The target is a DUF4258 domain-containing protein from Deinococcus: MNAAFDFTTEAVLDWEIEQIHRALDQGQLLFSRHALNELFNDALTEDEALDAISFYDHVSKDFPNNEQGRAAGINFEQTVERGTLRVKVGWRGNYLVITSMIL

The starting binder is a nanobody: QVQLQESGGGLVQAGSSLRLACAATGSTSSIRIIGWYRQAPGKQRGMVAIINSFGRTKYADSVKGRFTISRDNAKNTVYLQMNSLKPEDTATYYCHAKTYDTGSPSSSGERYWGQGTQVTVSS

Both chains are numbered sequentially. The site spans the target's loop at E10 to V12, helical residues including D14, H21, R22, D25 and D51, the aromatic pair F55 and Y56, and a strand from D57 to K61. All structures and binding outcomes here come from computation, not measurement. Each mutant is made from the incumbent, the best design so far, and compared with it.

Problem: In the binder's CDR3, Y100 rests against target D14, D101 has no stable contact, and S104 grazes target A11. Does Y100L/D101R/S104P reduce affinity?

Solution: Yes, predicted affinity falls. The mutant has no reliable modelled pose, so contacts cannot explain the loss. The starting design remains the incumbent.

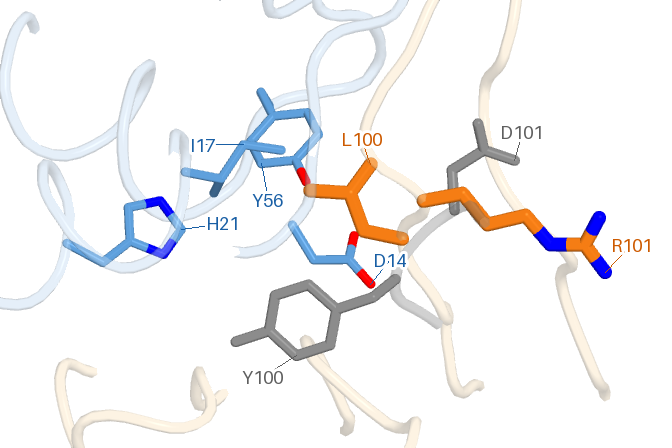
Y100L and D101R, laid onto the earlier pose near target D14, I17, H21 and Y56, with old side chains gray, new ones orange and target residues blue. In every panel, a dashed line is a polar contact in that particular model; a bond that most other predictions lack is treated as absent in the text.

Problem: In CDR3, S107 makes a backbone hydrogen bond with target V59, while G109 has no lasting partner. Up, down or flat: binding after S107V/G109A?

Solution: Up, by prediction, and this mutant becomes the incumbent. V107 keeps that bond and adds one to target H58, while A109 pairs backbones with target D57 and packs against it. Binder R32 moves from target Y56 to a salt bridge with D14. Both new residues are less flexible than their predecessors and may steady CDR3 along the target's strand.

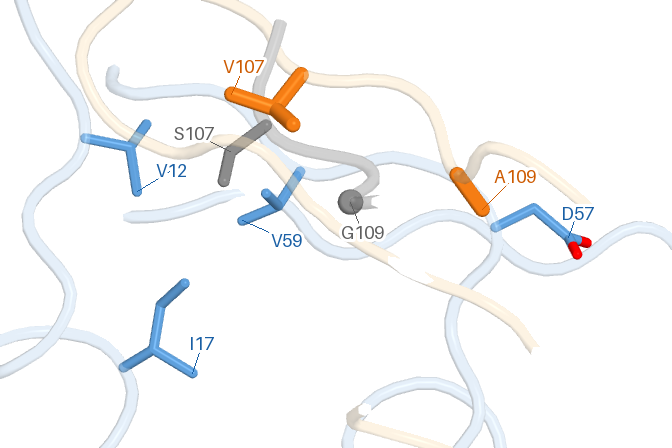
S107V and G109A beside target V12, I17, D57 and V59.

Problem: R32 in CDR1 forms a salt bridge with target D14, and R111 in CDR3 forms one with target D57. Is R32F/R111K worth making?

Solution: Probably not; binding is predicted to fall sharply. F32 lies against target Y56, K111 hardly reaches D57, and binder T102 loses its hydrogen bond to D14. An uncharged ring cannot complement aspartate, a plausible cost, though both salt bridges vanish together.

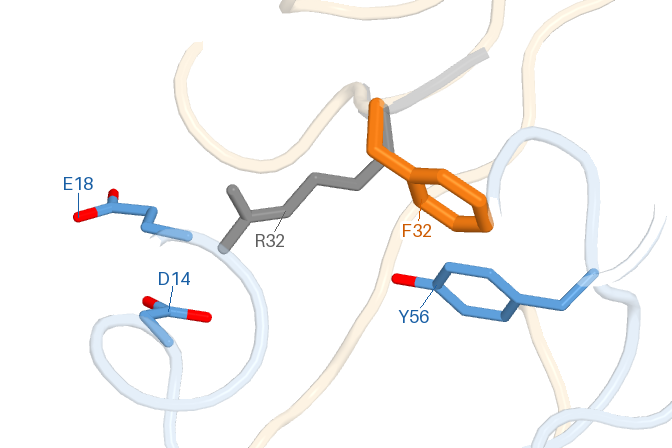
R32F near target D14, E18 and Y56.

Problem: Binder R32 pairs with target D14, and S104 bonds backbone to backbone with target V12. How would R32A/S104G change the interaction?

Solution: It would weaken it greatly, the prediction says. A32 makes no lasting contact. G104 keeps its bond, but neighbouring P105 loses its backbone bond to target K61. The missing charge and a looser loop may both contribute.

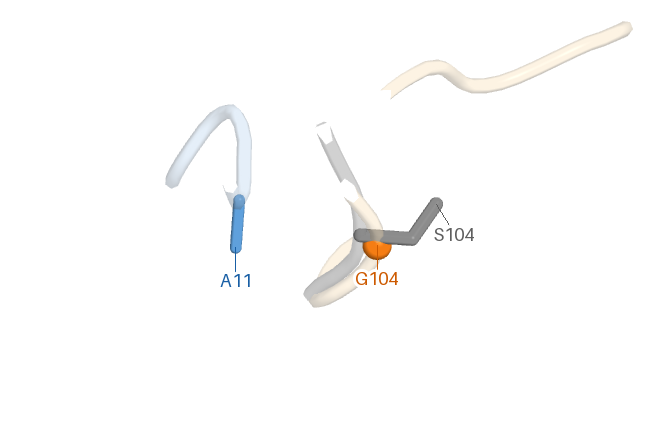
S104G near target A11.

Problem: In CDR3, G103 and S104 both make backbone hydrogen bonds with target V12. Could you assess whether G103E/S104G makes a better or a worse binder?

Solution: A much worse one, as modelled, with no dependable pose to inspect. Glutamate may be unwelcome near the target's acidic E10 and D14, and moving the glycine could reshape the turn.

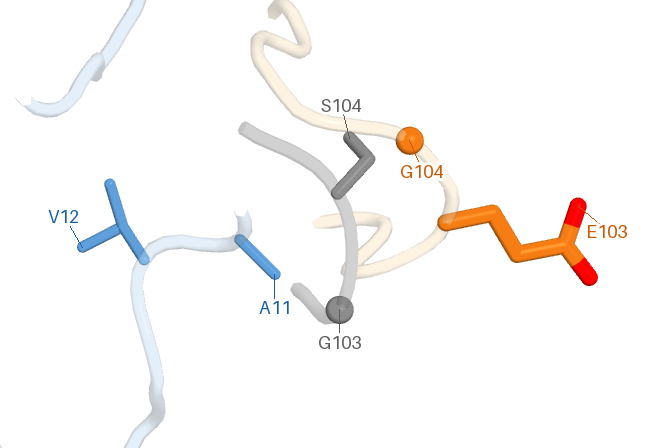
G103E and S104G beside target A11 and V12.

Problem: Binder Y100 now packs against target Y56 and hydrogen-bonds to its backbone. S104 bonds to target V12, while P105 touches target E10 and pairs backbones with K61. Does Y100F/S104Y/P105R disrupt association?

Solution: No, predicted association improves, making this the incumbent. F100 covers target Y56 and D57, and binder K98 now bonds to the Y56 backbone. Y104 and R105 preserve their backbone bonds, with R105 touching both E10 and target F63. A long, positive side chain plausibly suits that acidic and aromatic patch, though no mutation is tested alone.

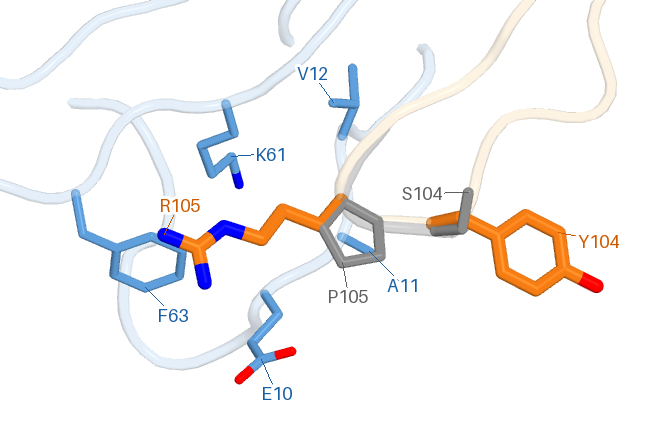
S104Y and P105R with target E10, A11, V12, K61 and F63.

Problem: In CDR3, Y104 bonds to the backbone of target V12, while S106 and S108 hydrogen-bond to target H58. Does Y104P/S106A/S108T reduce affinity?

Solution: Yes, it is predicted to. All three bonds disappear, as does the one between binder G103 and V12. Alanine lacks serine's hydroxyl, and proline restricts the backbone, so the loop probably fits less well.

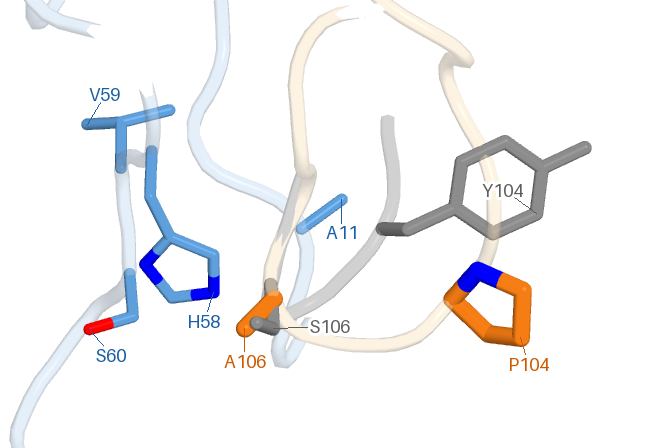
Y104P and S106A near target A11, H58, V59 and S60.

Problem: Binder R32 pairs with target D14, F100 packs against target Y56 and D57, and A109 bonds to the D57 backbone. Up, down or flat after R32F/F100L/A109G?

Solution: Far down, in the prediction. F32 settles against target F55 and Y56, L100 retains only Y56, and G109 lets go. The new aromatic packing apparently cannot repay the lost salt bridge and hold on D57.

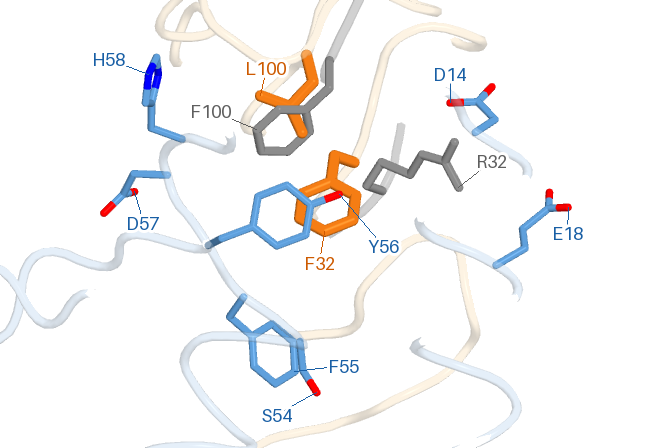
R32F and F100L with target D14, E18, F55, Y56 and D57.

Problem: I33 in CDR1 packs against target F55. R56 in CDR2 touches target L24 and F55, hydrogen-bonds to S54 and forms a salt bridge with D51. Is I33K/R56I worthwhile?

Solution: Probably not; a steep drop in binding is expected, and no trustworthy pose emerges. Putting charge against a hydrophobic ring while removing it beside an aspartate may mismatch both spots.

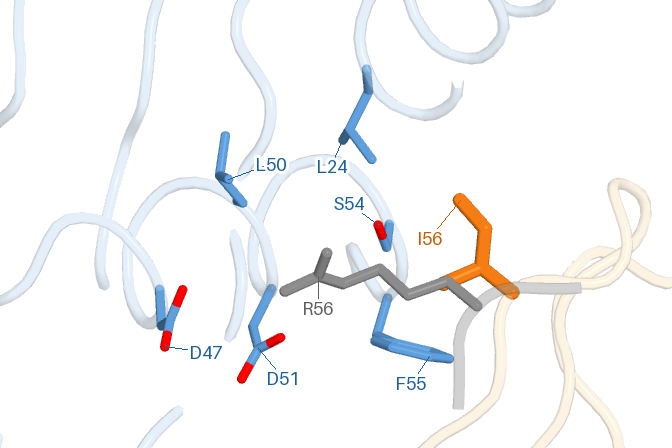
R56I among target L24, D47, L50, D51, S54 and F55.

Problem: F54 in CDR2 lies on the target helix at E18, H21 and R22. Binder F100 covers target Y56 and D57, and S106 bonds to target H58. How would F54L/F100Y/S106N change the interaction?

Solution: The model has it weakening markedly. L54 and N106 lose contact, and Y100 lands on target L50, indicating a shifted pose. Tyrosine served at 100 earlier, so losing the ring at 54 or the small serine at 106 seems the likelier cause.

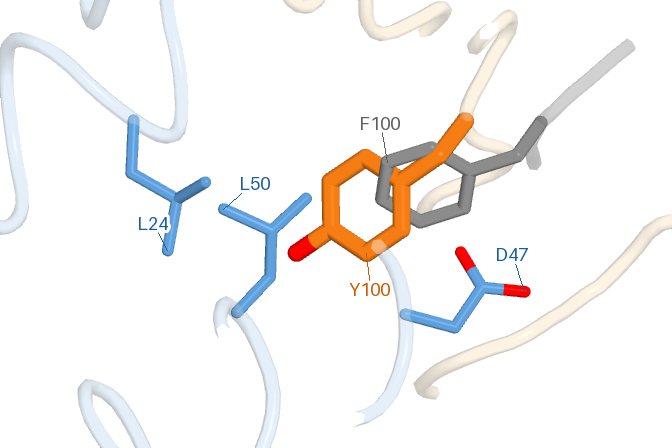
F100Y near target L24, D47 and L50, with the old binder laid onto the new pose.

Problem: Binder R32 and R111 form salt bridges with target D14 and D57, respectively, while T99 in CDR3 has no stable contact. Would R32K/T99A/R111H give a better or a worse binder?

Solution: A better one, by prediction, and it becomes the incumbent. K32 preserves the D14 bridge, A99 stays out of contact, and H111 only brushes D57. Binder T102 and G103 lose their bonds to target D14 and V12. These contacts do not explain the gain, but they suggest that lysine suffices at 32 and the bridge from 111 is dispensable.

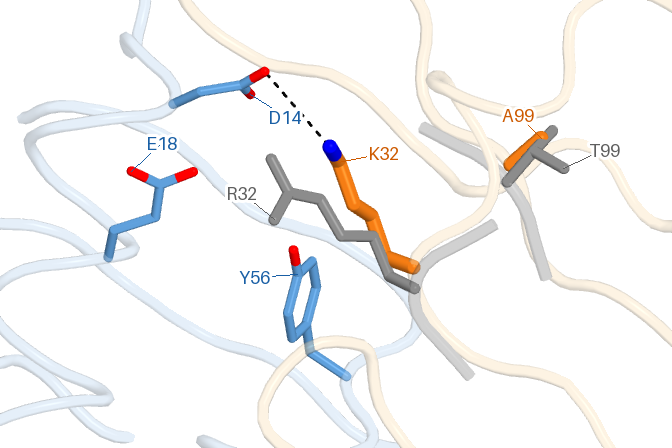
R32K and T99A near target D14, E18 and Y56.

Problem: In CDR3, F100 packs against target Y56 and D57, Y104 bonds to target V12, and V107 bonds to target H58 and V59. Does F100L/Y104P/V107S disrupt association?

Solution: Yes, modelled association suffers. P104 and S107 keep their backbone bonds, but L100 misses D57 and binder S106 loses its bond to H58. Leucine may cover this surface less well than a flat ring, and the other mutations may alter the loop's shape.

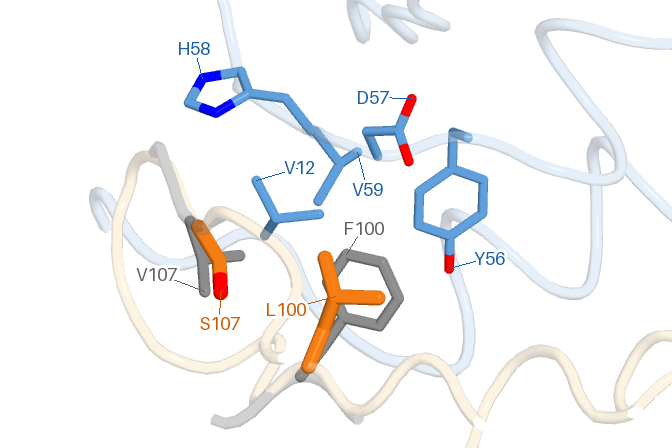
F100L and V107S with target V12, Y56, D57, H58 and V59.

Problem: Binder I33 and I50 both pack against target F55, with I33 also reaching Y56. Binder F54 lies on target H21, R22 and D25. Does I33L/I50T/F54H reduce affinity?

Solution: Yes, computed affinity drops. H54 gains hydrogen bonds to target E18 and D25, but L33 loses Y56 and binder N52 leaves target F55, which T50 still touches. The new polar bonds, which compete with water, probably do not offset poorer hydrophobic packing.

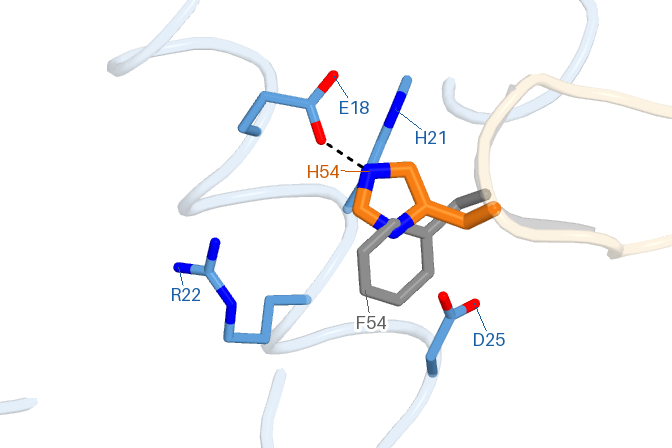
F54H against target E18, H21, R22 and D25.

Problem: K98 in CDR3 forms a salt bridge with target D57 and bonds to the backbone of target F55. Y104 and V107 pair backbones with target V12 and V59. Up, down or flat after K98A/Y104P/V107G?

Solution: Predicted binding goes far down. A98 loses both interactions, P104 shifts to target L13, and binder R105 loses its backbone bond to target K61, although G107 keeps its bonds. Leaving D57 without its lysine partner is a likely contributor.

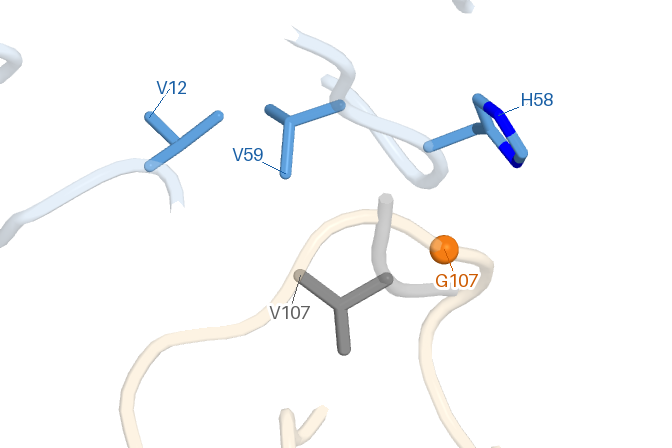
V107G beside target V12, H58 and V59.

Problem: In CDR2, I50 packs against target F55 and I51 only skims it. In CDR3, Y104 bonds to the backbone of target V12. Is I50V/I51L/Y104F worth making?

Solution: Not for binding; little change is expected, and the incumbent stays. All three positions keep their contacts. Valine seems adequate beside F55, and the hydroxyl at 104 appears unnecessary for a bond made by the backbone.

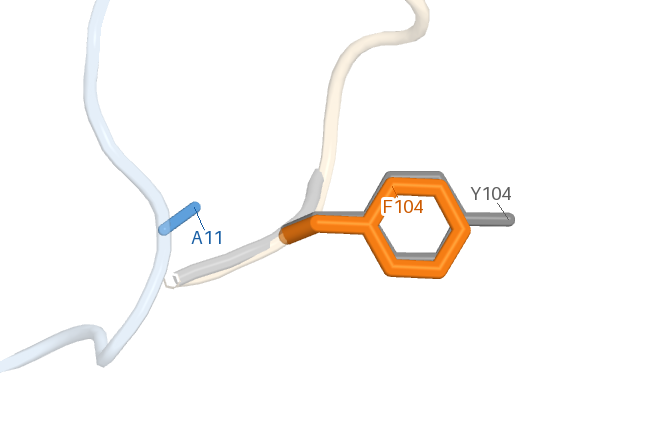
Y104F near target A11.

Problem: Binder I33 packs against target F55 and Y56, while A109 touches target D57 and bonds to its backbone. How would I33Y/A109G change the interaction?

Solution: It is predicted to weaken it severely. Y33 bonds to the backbones of F55 and Y56, but binder K98 and N52 lose their bonds to target F55 and S54. G109 keeps its bond without the packing. The bulky tyrosine may displace its neighbours, while glycine may loosen CDR3.

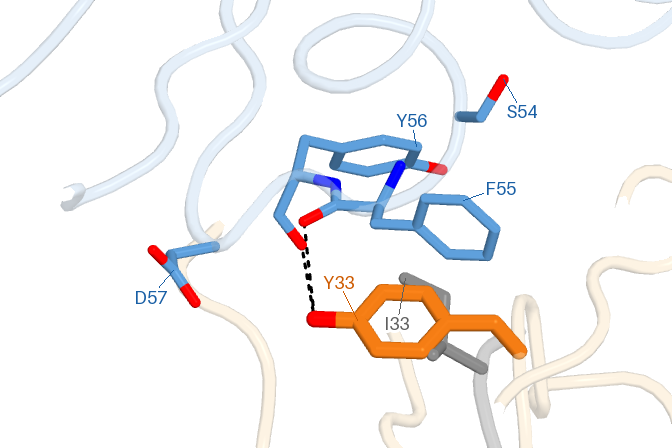
I33Y beside target S54, F55, Y56 and D57.

Problem: Binder I50 touches target F55, Y104 bonds to target V12, and S106 bonds to target H58. Does I50V/Y104L/S106P make a better or a worse binder?

Solution: A worse one, as computed. V50 still touches F55, but L104 detaches, P106 trades the H58 bond for contact with target S60, and binder R105 loses its hold on target K61 and F63. Since I50V appeared in a neutral mutant, the CDR3 mutations are the likelier cause.

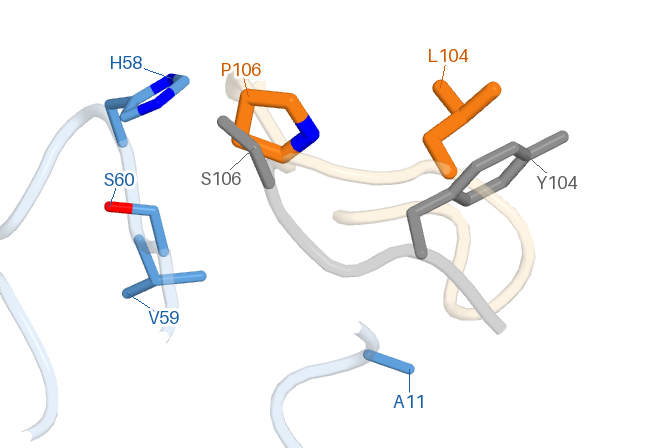
Y104L and S106P near target A11, H58, V59 and S60.

Problem: R56 in CDR2 touches target L24 and F55 and hydrogen-bonds to S54. In CDR3, T102 has no lasting contact and G103 grazes target A11. Does R56Y/T102A/G103D disrupt association?

Solution: Yes, predicted association is badly disrupted. The binder's new tyrosine keeps L24 but leaves F55 and S54 for target D25. A102 stays out of contact, D103 skirts target A11 to D14, and binder Y104 loses its backbone bond to V12. Aspartate may distort the turn or repel D14, echoing the earlier glutamate at 103.

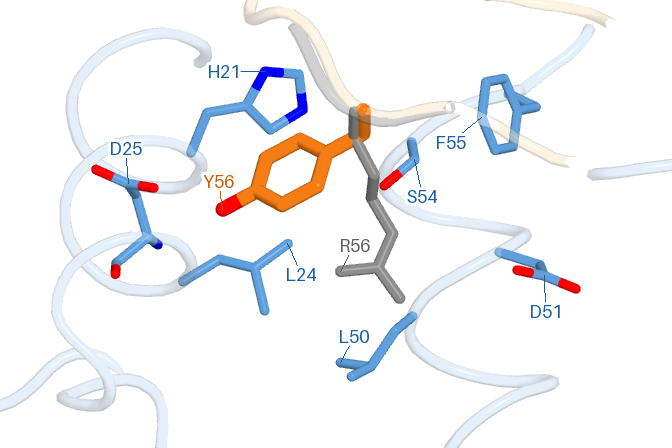
R56Y among target H21, L24, D25, D51, S54 and F55.

The best design carries R32K/T99A/Y100F/S104Y/P105R/S107V/G109A/R111H and is predicted to bind far better than the start, with a confidently modelled interface: QVQLQESGGGLVQAGSSLRLACAATGSTSSIKIIGWYRQAPGKQRGMVAIINSFGRTKYADSVKGRFTISRDNAKNTVYLQMNSLKPEDTATYYCHAKAFDTGYRSVSAEHYWGQGTQVTVSS

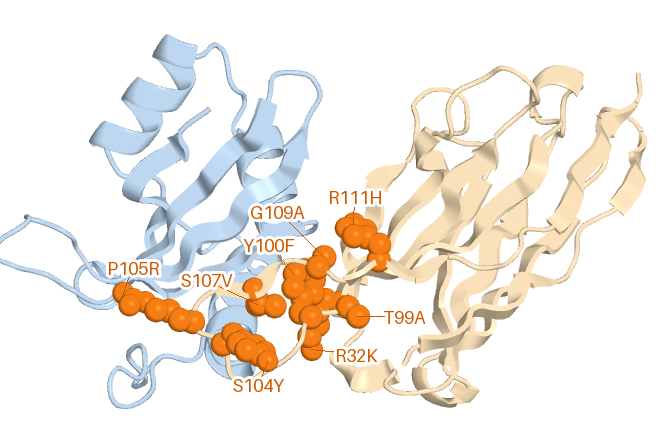
The final complex, with the target pale blue, the binder pale orange and side chains that differ from the start as orange spheres.

For this target, the predictions favor hydrophobic cover around F55 and Y56: isoleucine at binder position 33, isoleucine or valine at 50, and phenylalanine at 100. Binder F54 rests on the neighbouring helix, while N52 and R56 bond to target S54. Positive side chains meet the aspartates, with binder K32 at D14, K58 at D51 and K98 at D57.

The predictions also favor a CDR3 that follows the target's backbone. An aromatic residue at 104 sits by target V12, and R105, V107 and A109 pair with target K61, V59 and D57, while binder S106 and S108 bond to target H58.

They disfavor uncharged residues at 32 or 98, lysine or tyrosine at 33, leucine at 100, acids at 103, proline or glycine at 104, glycine at 109, and replacing binder F54, R56 or S106. Because every mutant combines several mutations, each single-position preference remains an inference.